The target was RNA exonuclease 4 from Protostomia, possibly a single domain of it.

Target sequence: MHARKQTHTYTHTCIHTNKHTHAHRITKVLGMDCEMVGVGRHGADSILARVSLVNQYGQCIYDKFVKPTERVTDYRTNVSGVRPCHLEKGSDFKQVQREVYDLIKDKILVGHAIEHDLKVLFLDHPRKMIRDTSRFKPFRAVTGGG

Starting minibinder sequence: MSEEVEKLREEARKIIEELVKNGFMTKEEAEKVEKILDELREEMGIEDYPSPKSLIRFKKLMLIIIALVLAEDKPELWEEVR

All structures and binding outcomes here were computed, not measured.

## Mutant 1: Leu19 to Ile, Leu68 to Gln

In the starting design, the initial reference, binder Leu19 in helix 1 lay against target Pro138 and Val142. Binder Leu68 in helix 3 rested on target Val29, Leu30, Gln56 and Val110. There was reason to expect much weaker binding from these mutations. No reliable pose emerged. A polar amide probably suited the largely hydrophobic patch poorly, though Ile19 may also have contributed.

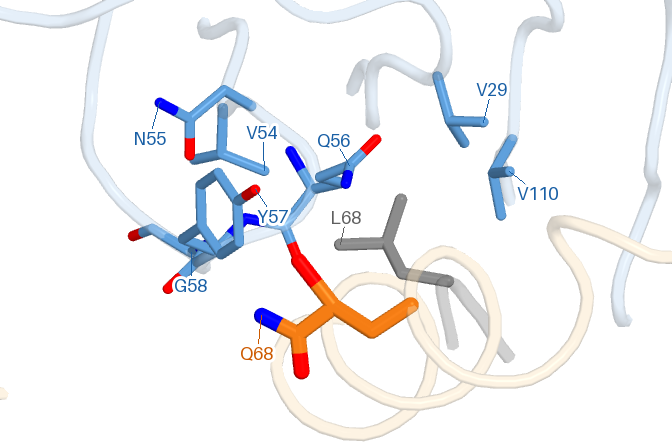
Binder Leu68 to Gln near target Val29, Gln56 and Val110, with the old side chain gray, the new one orange and target residues blue. These views use one predicted model apiece and draw its polar contacts as dashes; the text follows the consensus of the predictions, so the two can differ.

## Mutant 2: Lys53 to Arg

Binder Lys53 in helix 3 touched target Thr77, Asn78, Val79 and Gly81, close to the like charge of Arg83. The predicted verdict was a roughly equivalent binder, and the reference stayed. Arg53 touched only target Asn78. Exchanging one long, positive side chain for another apparently mattered little.

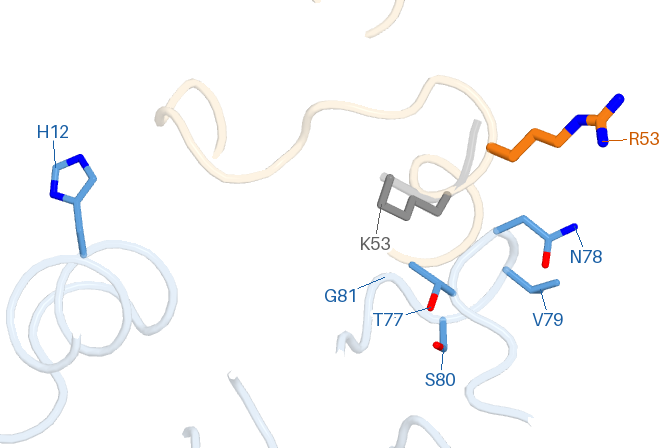
Binder Lys53 to Arg beside target Thr77, Asn78 and Val79.

## Mutant 3: Ile15 to Val, Trp78 to Phe

Binder Ile15 in helix 1 contacted target Phe139 and Thr143, while Trp78, in the binder's tail loop, lay on target Arg131, Asp132 and Phe136. What these mutations did to predicted binding was strengthen it, and this mutant became the reference.

Val15 had no persistent contact, and Phe78 kept target Arg131 and Phe136. Binder Leu19 also reached target Phe136, and binder Ala71 reached target Val29. Smaller side chains may have let the binder settle more snugly, but neither mutation was tested alone.

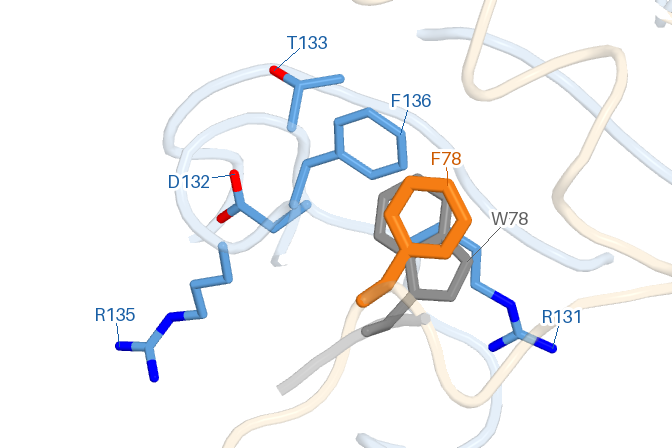
Binder Trp78 to Phe beside target Arg131, Asp132 and Phe136.

## Mutant 4: Leu68 to Pro, Glu80 to Phe

Binder Leu68 sat against target Leu30, Gln56 and Val110, and Glu80 in the binder's tail grazed target Arg135. The pair was expected to weaken binding greatly. The complex could not be modelled with confidence. Proline lacks the backbone NH that a helix needs and has less reach than leucine, making it the likelier cause, although Phe80 could not be excluded.

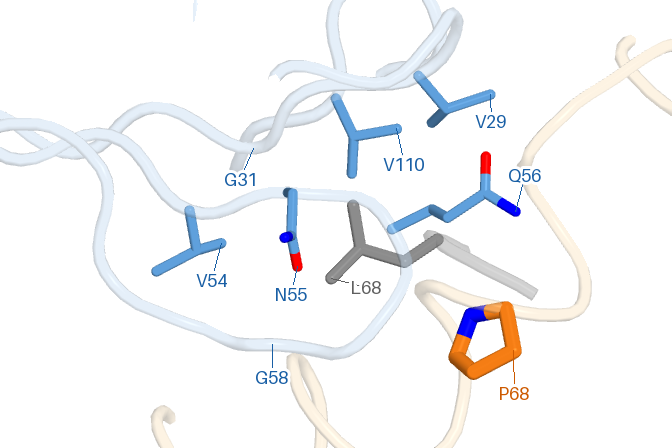
Binder Leu68 to Pro, laid onto the earlier pose, near target Val29, Gln56 and Val110.

## Mutant 5: Phe24 to Ile, Glu47 to Leu

Of these binder loop residues, Phe24 touched target Pro138 and Glu47 had no regular partner. The computed verdict was an equivalent binder, so neither mutation was kept. Ile24 still met target Pro138, suggesting that an aliphatic side chain could replace the ring. Leu47 stayed clear of the target.

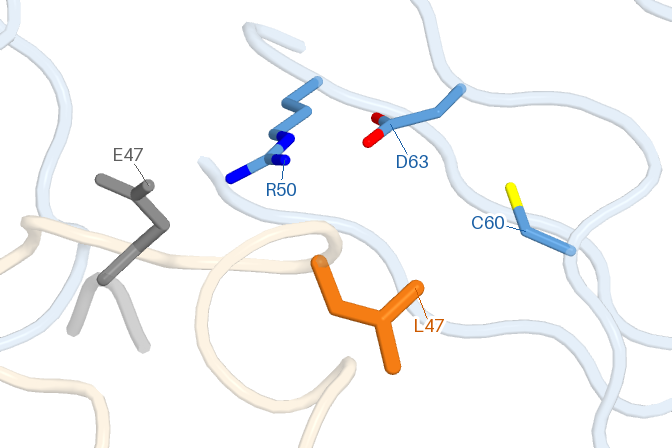
Binder Glu47 to Leu near target Arg50, Cys60 and Asp63, with the old binder laid onto the new pose.

## Mutant 6: Leu19 to Arg, Arg57 to Leu

Binder Leu19 leaned on target Phe136 and Pro138, while binder Arg57 in helix 3 had no lasting contact in this reference. The effect on modelled binding was to weaken it sharply. No dependable pose was found. A charge at position 19 probably disagreed with that nonpolar surface. Leu57 also gave up the polar bonds to target Asp33 and Ser52 seen in the starting design, so either mutation could have mattered.

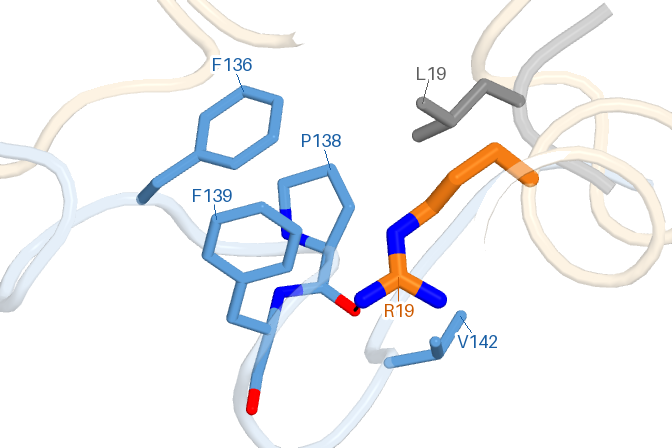
Binder Leu19 to Arg near target Phe136, Pro138 and Val142.

## Mutant 7: Lys53 to Asn, Phe78 to Ala

Binder Lys53 touched target Asn78 and Val79 and hydrogen-bonded to the Asn78 backbone. Binder Phe78 covered target Arg131 and Phe136. There were grounds to expect far weaker binding from this mutant.

The pose shifted, and Asn53 bonded to the backbone of target Val79 and Ser80. Ala78 made only a backbone hydrogen bond to target Arg131, while binder Ala71 lost its own. Removing the ring's packing was a plausible cause, though it was not separated from Asn53.

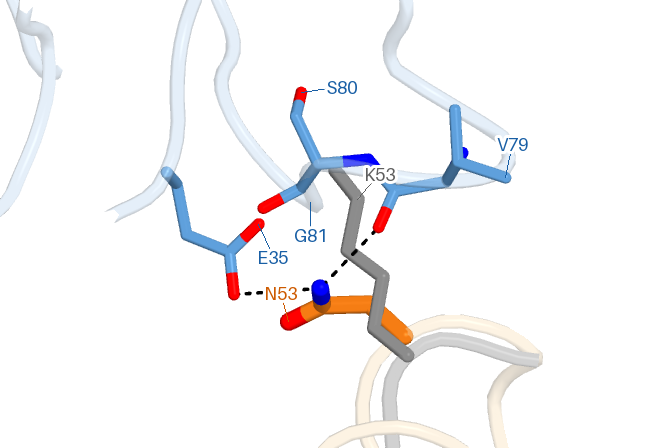
Binder Lys53 to Asn near target Val79, Ser80 and Gly81, with the old binder laid onto the new pose.

## Mutant 8: Leu77 to Arg

Leu77 in the binder's tail nestled against target Phe136 and Pro138, and its backbone hydrogen-bonded to that of target Lys137. The predicted verdict was a severely impaired binder. The pose moved, Arg77 only brushed target Phe136, and binder Ala71 lost its hold on target Arg131. Leucine had probably anchored the tail on a nonpolar spot that a charged side chain could not occupy comfortably.

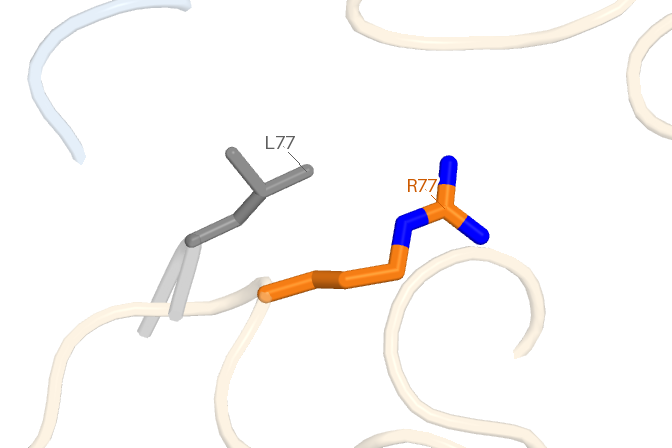
Binder Leu77 to Arg, with the old binder laid onto the new pose and no target residue near enough to draw.

## Mutant 9: Ala67 to Val, Phe78 to Tyr

Binder Ala67 in helix 3 lightly touched target Val110 and Thr133, and binder Phe78 lay on target Arg131 and Phe136. What the pair did to computed binding was weaken it greatly.

Val67 pressed on target Val110, Thr133, Phe136 and Phe139, and Tyr78 added target Asp132. However, binder Ala71 lost its backbone bond to target Arg131, and binder Leu19 left target Phe136. Extra bulk may have crowded the interface. The larger Trp78 had been tolerated earlier, which pointed tentatively to Val67.

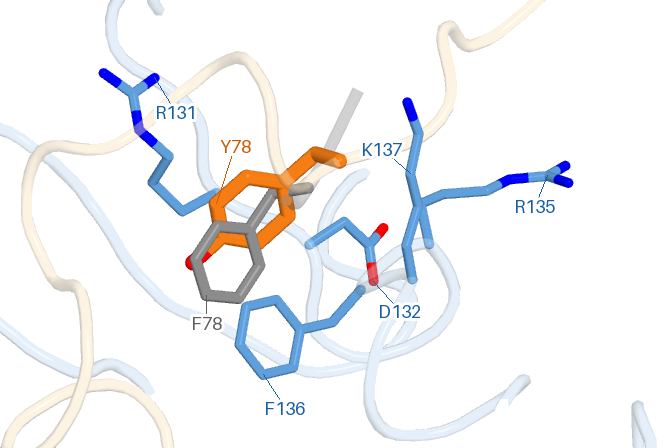
Binder Phe78 to Tyr beside target Arg131, Asp132 and Phe136.

## Mutant 10: Lys53 to Ala

Binder Lys53 lay along target Asn78 and Val79, hydrogen-bonding to the Asn78 backbone. There was reason to expect stronger binding from this mutation, and the mutant became the reference.

Ala53 still touched target Val79 and formed a backbone-to-backbone bond with target Asn78. Binder Arg57 regained its bonds to target Asp33 and Ser52, and binder Lys60 its salt bridge to target Glu35. A small side chain perhaps seated helix 3 better than lysine or arginine had.

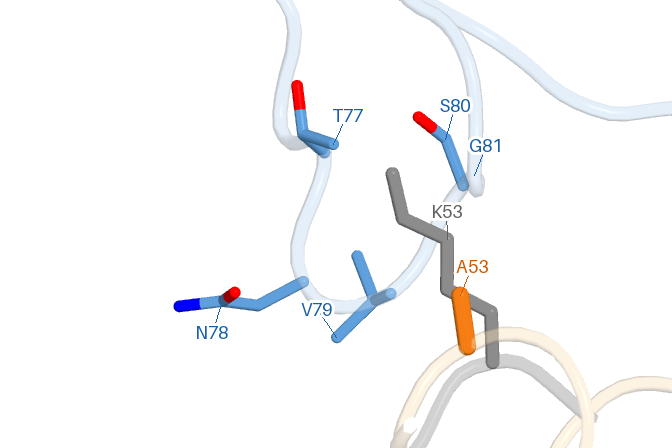
Binder Lys53 to Ala beside target Asn78, Val79 and Ser80, with the old binder laid onto the new pose.

## Mutant 11: Phe58 to Leu, Arg82 to Asn

Neither Phe58 in helix 3 nor Arg82 at the binder's C-terminus consistently touched the target. The modelled verdict was an improved binder, and both mutations entered the reference.

The new residues made no stable contacts either. Elsewhere, binder Glu43 in helix 2 came to rest on target Gln59 and Cys60, bonding to the Cys60 backbone, while binder Arg57 lost its salt bridge to target Asp33. The benefit was presumably indirect and could not be assigned to either mutation.

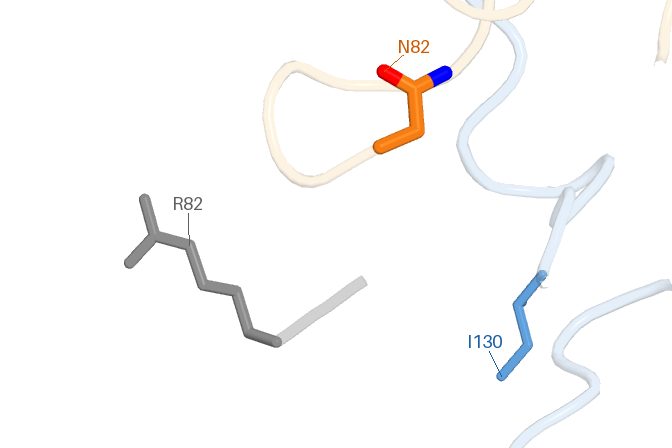
Binder Arg82 to Asn near target Ile130, with the old binder laid onto the new pose.

## Mutant 12: Glu11 to Lys, Glu47 to Leu

Binder Glu11 in helix 1 had no regular target contact. In this reference, binder Glu47 lay against target His8 and Tyr10 and hydrogen-bonded to Thr9. The effect on predicted binding was to weaken it, so the reference stood. Neither new residue engaged the target. Leucine's side chain cannot hydrogen-bond, which may have released the loop, but the charge reversal at position 11 remained a possible factor.

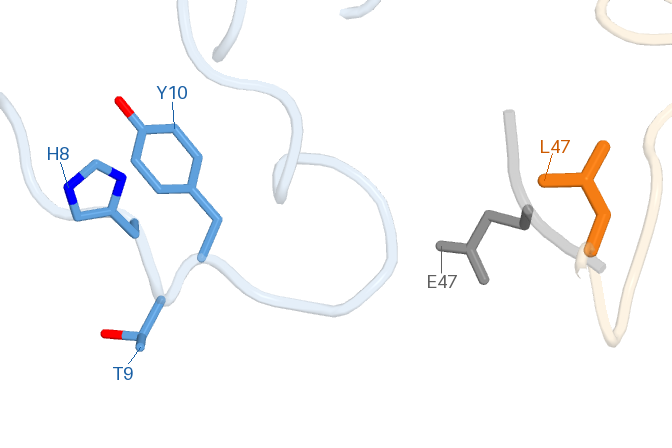
Binder Glu47 to Leu near target His8, Thr9 and Tyr10.

## Mutant 13: Met44 to Val, Val69 to Gln

Binder Met44 in helix 2 rested on target Val54 and Cys60, while binder Val69 in helix 3 had no settled partner. Binding was expected to be neither stronger nor weaker, and the mutations were dropped. The shorter Val44 only skimmed the same residues, and Gln69 hydrogen-bonded to the backbone of target Gln56. The loss and gain may have cancelled.

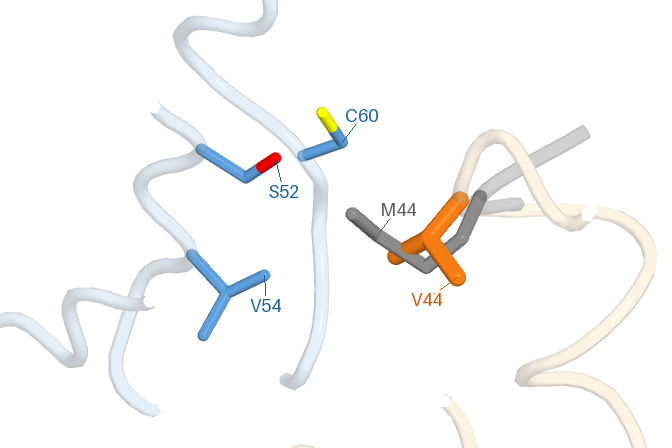
Binder Met44 to Val near target Ser52, Val54 and Cys60.

## Mutant 14: Leu63 to Val, Val81 to Asn

Binder Leu63 in helix 3 contacted target Phe139, and Val81 in the binder's tail was free of the target. The computed verdict was a comparable binder, leaving the reference unchanged. Val63 touched target Thr133 as well as Phe139, and Asn81 stayed free. A smaller hydrophobic residue seemed sufficient at position 63.

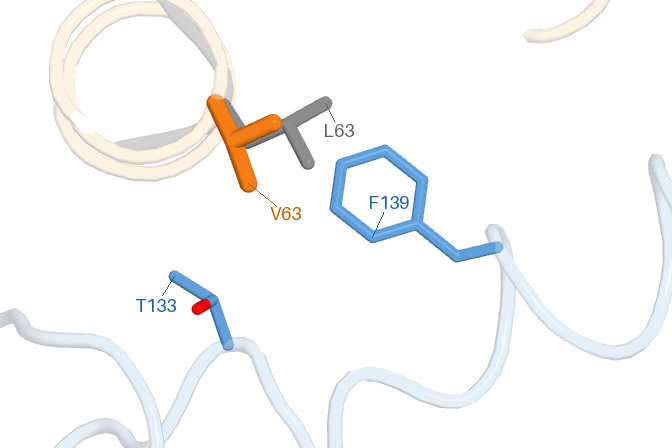
Binder Leu63 to Val beside target Thr133 and Phe139.

## Mutant 15: Ala30 to Gly

Binder Ala30 in helix 2 made no sustained target contact. What the mutation did to modelled binding was leave it about as it was, and it was not retained. Gly30 also lay off the interface. Glycine tends to destabilize helices, but no clear cost appeared here.

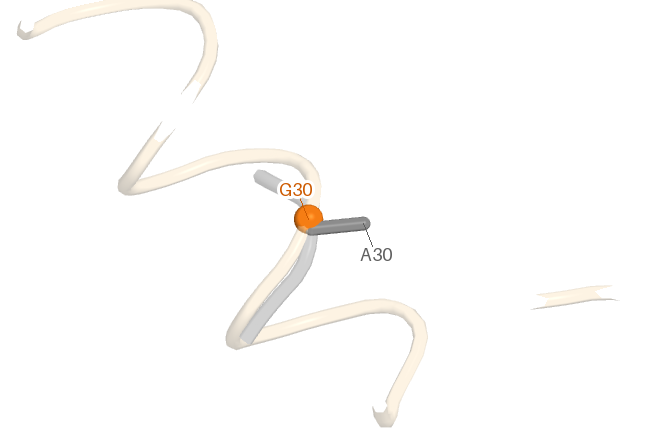
Binder Ala30 to Gly, with no target residue near enough to draw.

## Mutant 16: Glu47 to Leu

Binder Glu47 touched target His8 and Tyr10 and hydrogen-bonded to Thr9. There was reason to expect weaker binding from this mutation, and the reference was kept.

Leu47 lost those contacts, and binder Met44 left target Val54. This mutation alone was therefore enough to account for the direction of mutant 12's result. It had probably been harmless in mutant 5 because Glu47 had no partner then, so a residue's value appeared to depend on the surrounding design.

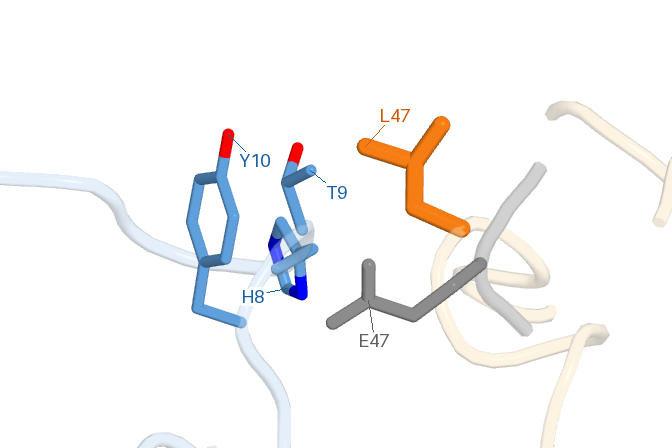
Binder Glu47 to Leu alongside target His8, Thr9 and Tyr10.

## The final design and the target's preferences

The best design was mutant 11, carrying Ile15 to Val, Lys53 to Ala, Phe58 to Leu, Trp78 to Phe and Arg82 to Asn. It had a confidently modelled interface and was predicted to bind far better than the starting design.

Final sequence: MSEEVEKLREEARKVIEELVKNGFMTKEEAEKVEKILDELREEMGIEDYPSPASLIRLKKLMLIIIALVLAEDKPELFEEVN

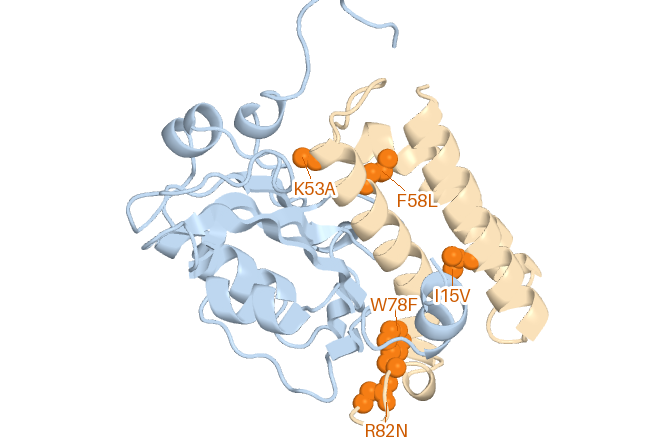
The final complex, with the target pale blue, the binder pale orange and side chains that differ from the start as orange spheres.

The predictions favored hydrophobic side chains on two target surfaces. Binder Leu19, Leu63, Leu70, Leu77 and Phe78 covered the patch around target Phe136, Pro138 and Phe139, with Leu77 the best-established anchor. Binder Ile64 and Leu68 covered the strand surface around target Val29, Leu30 and Val110.

Polar contacts completed the modelled interface. Binder Lys60 paired with target Asp33 and Glu35, and binder Arg57 with target Ser52 and Asp63. The backbones of binder Ala71, Leu77 and Glu79 bonded to target Arg131, Lys137 and Arg135, respectively. The predictions also favored a small residue at binder position 53, and glutamate at 47 once it reached target Thr9.

They argued most directly against arginine at binder position 77 and against leucine replacing an engaged Glu47. Paired mutations suggested, less certainly, avoiding a charge at 19, glutamine or proline at 68, extra bulk at 67 and loss of the aromatic ring at 78.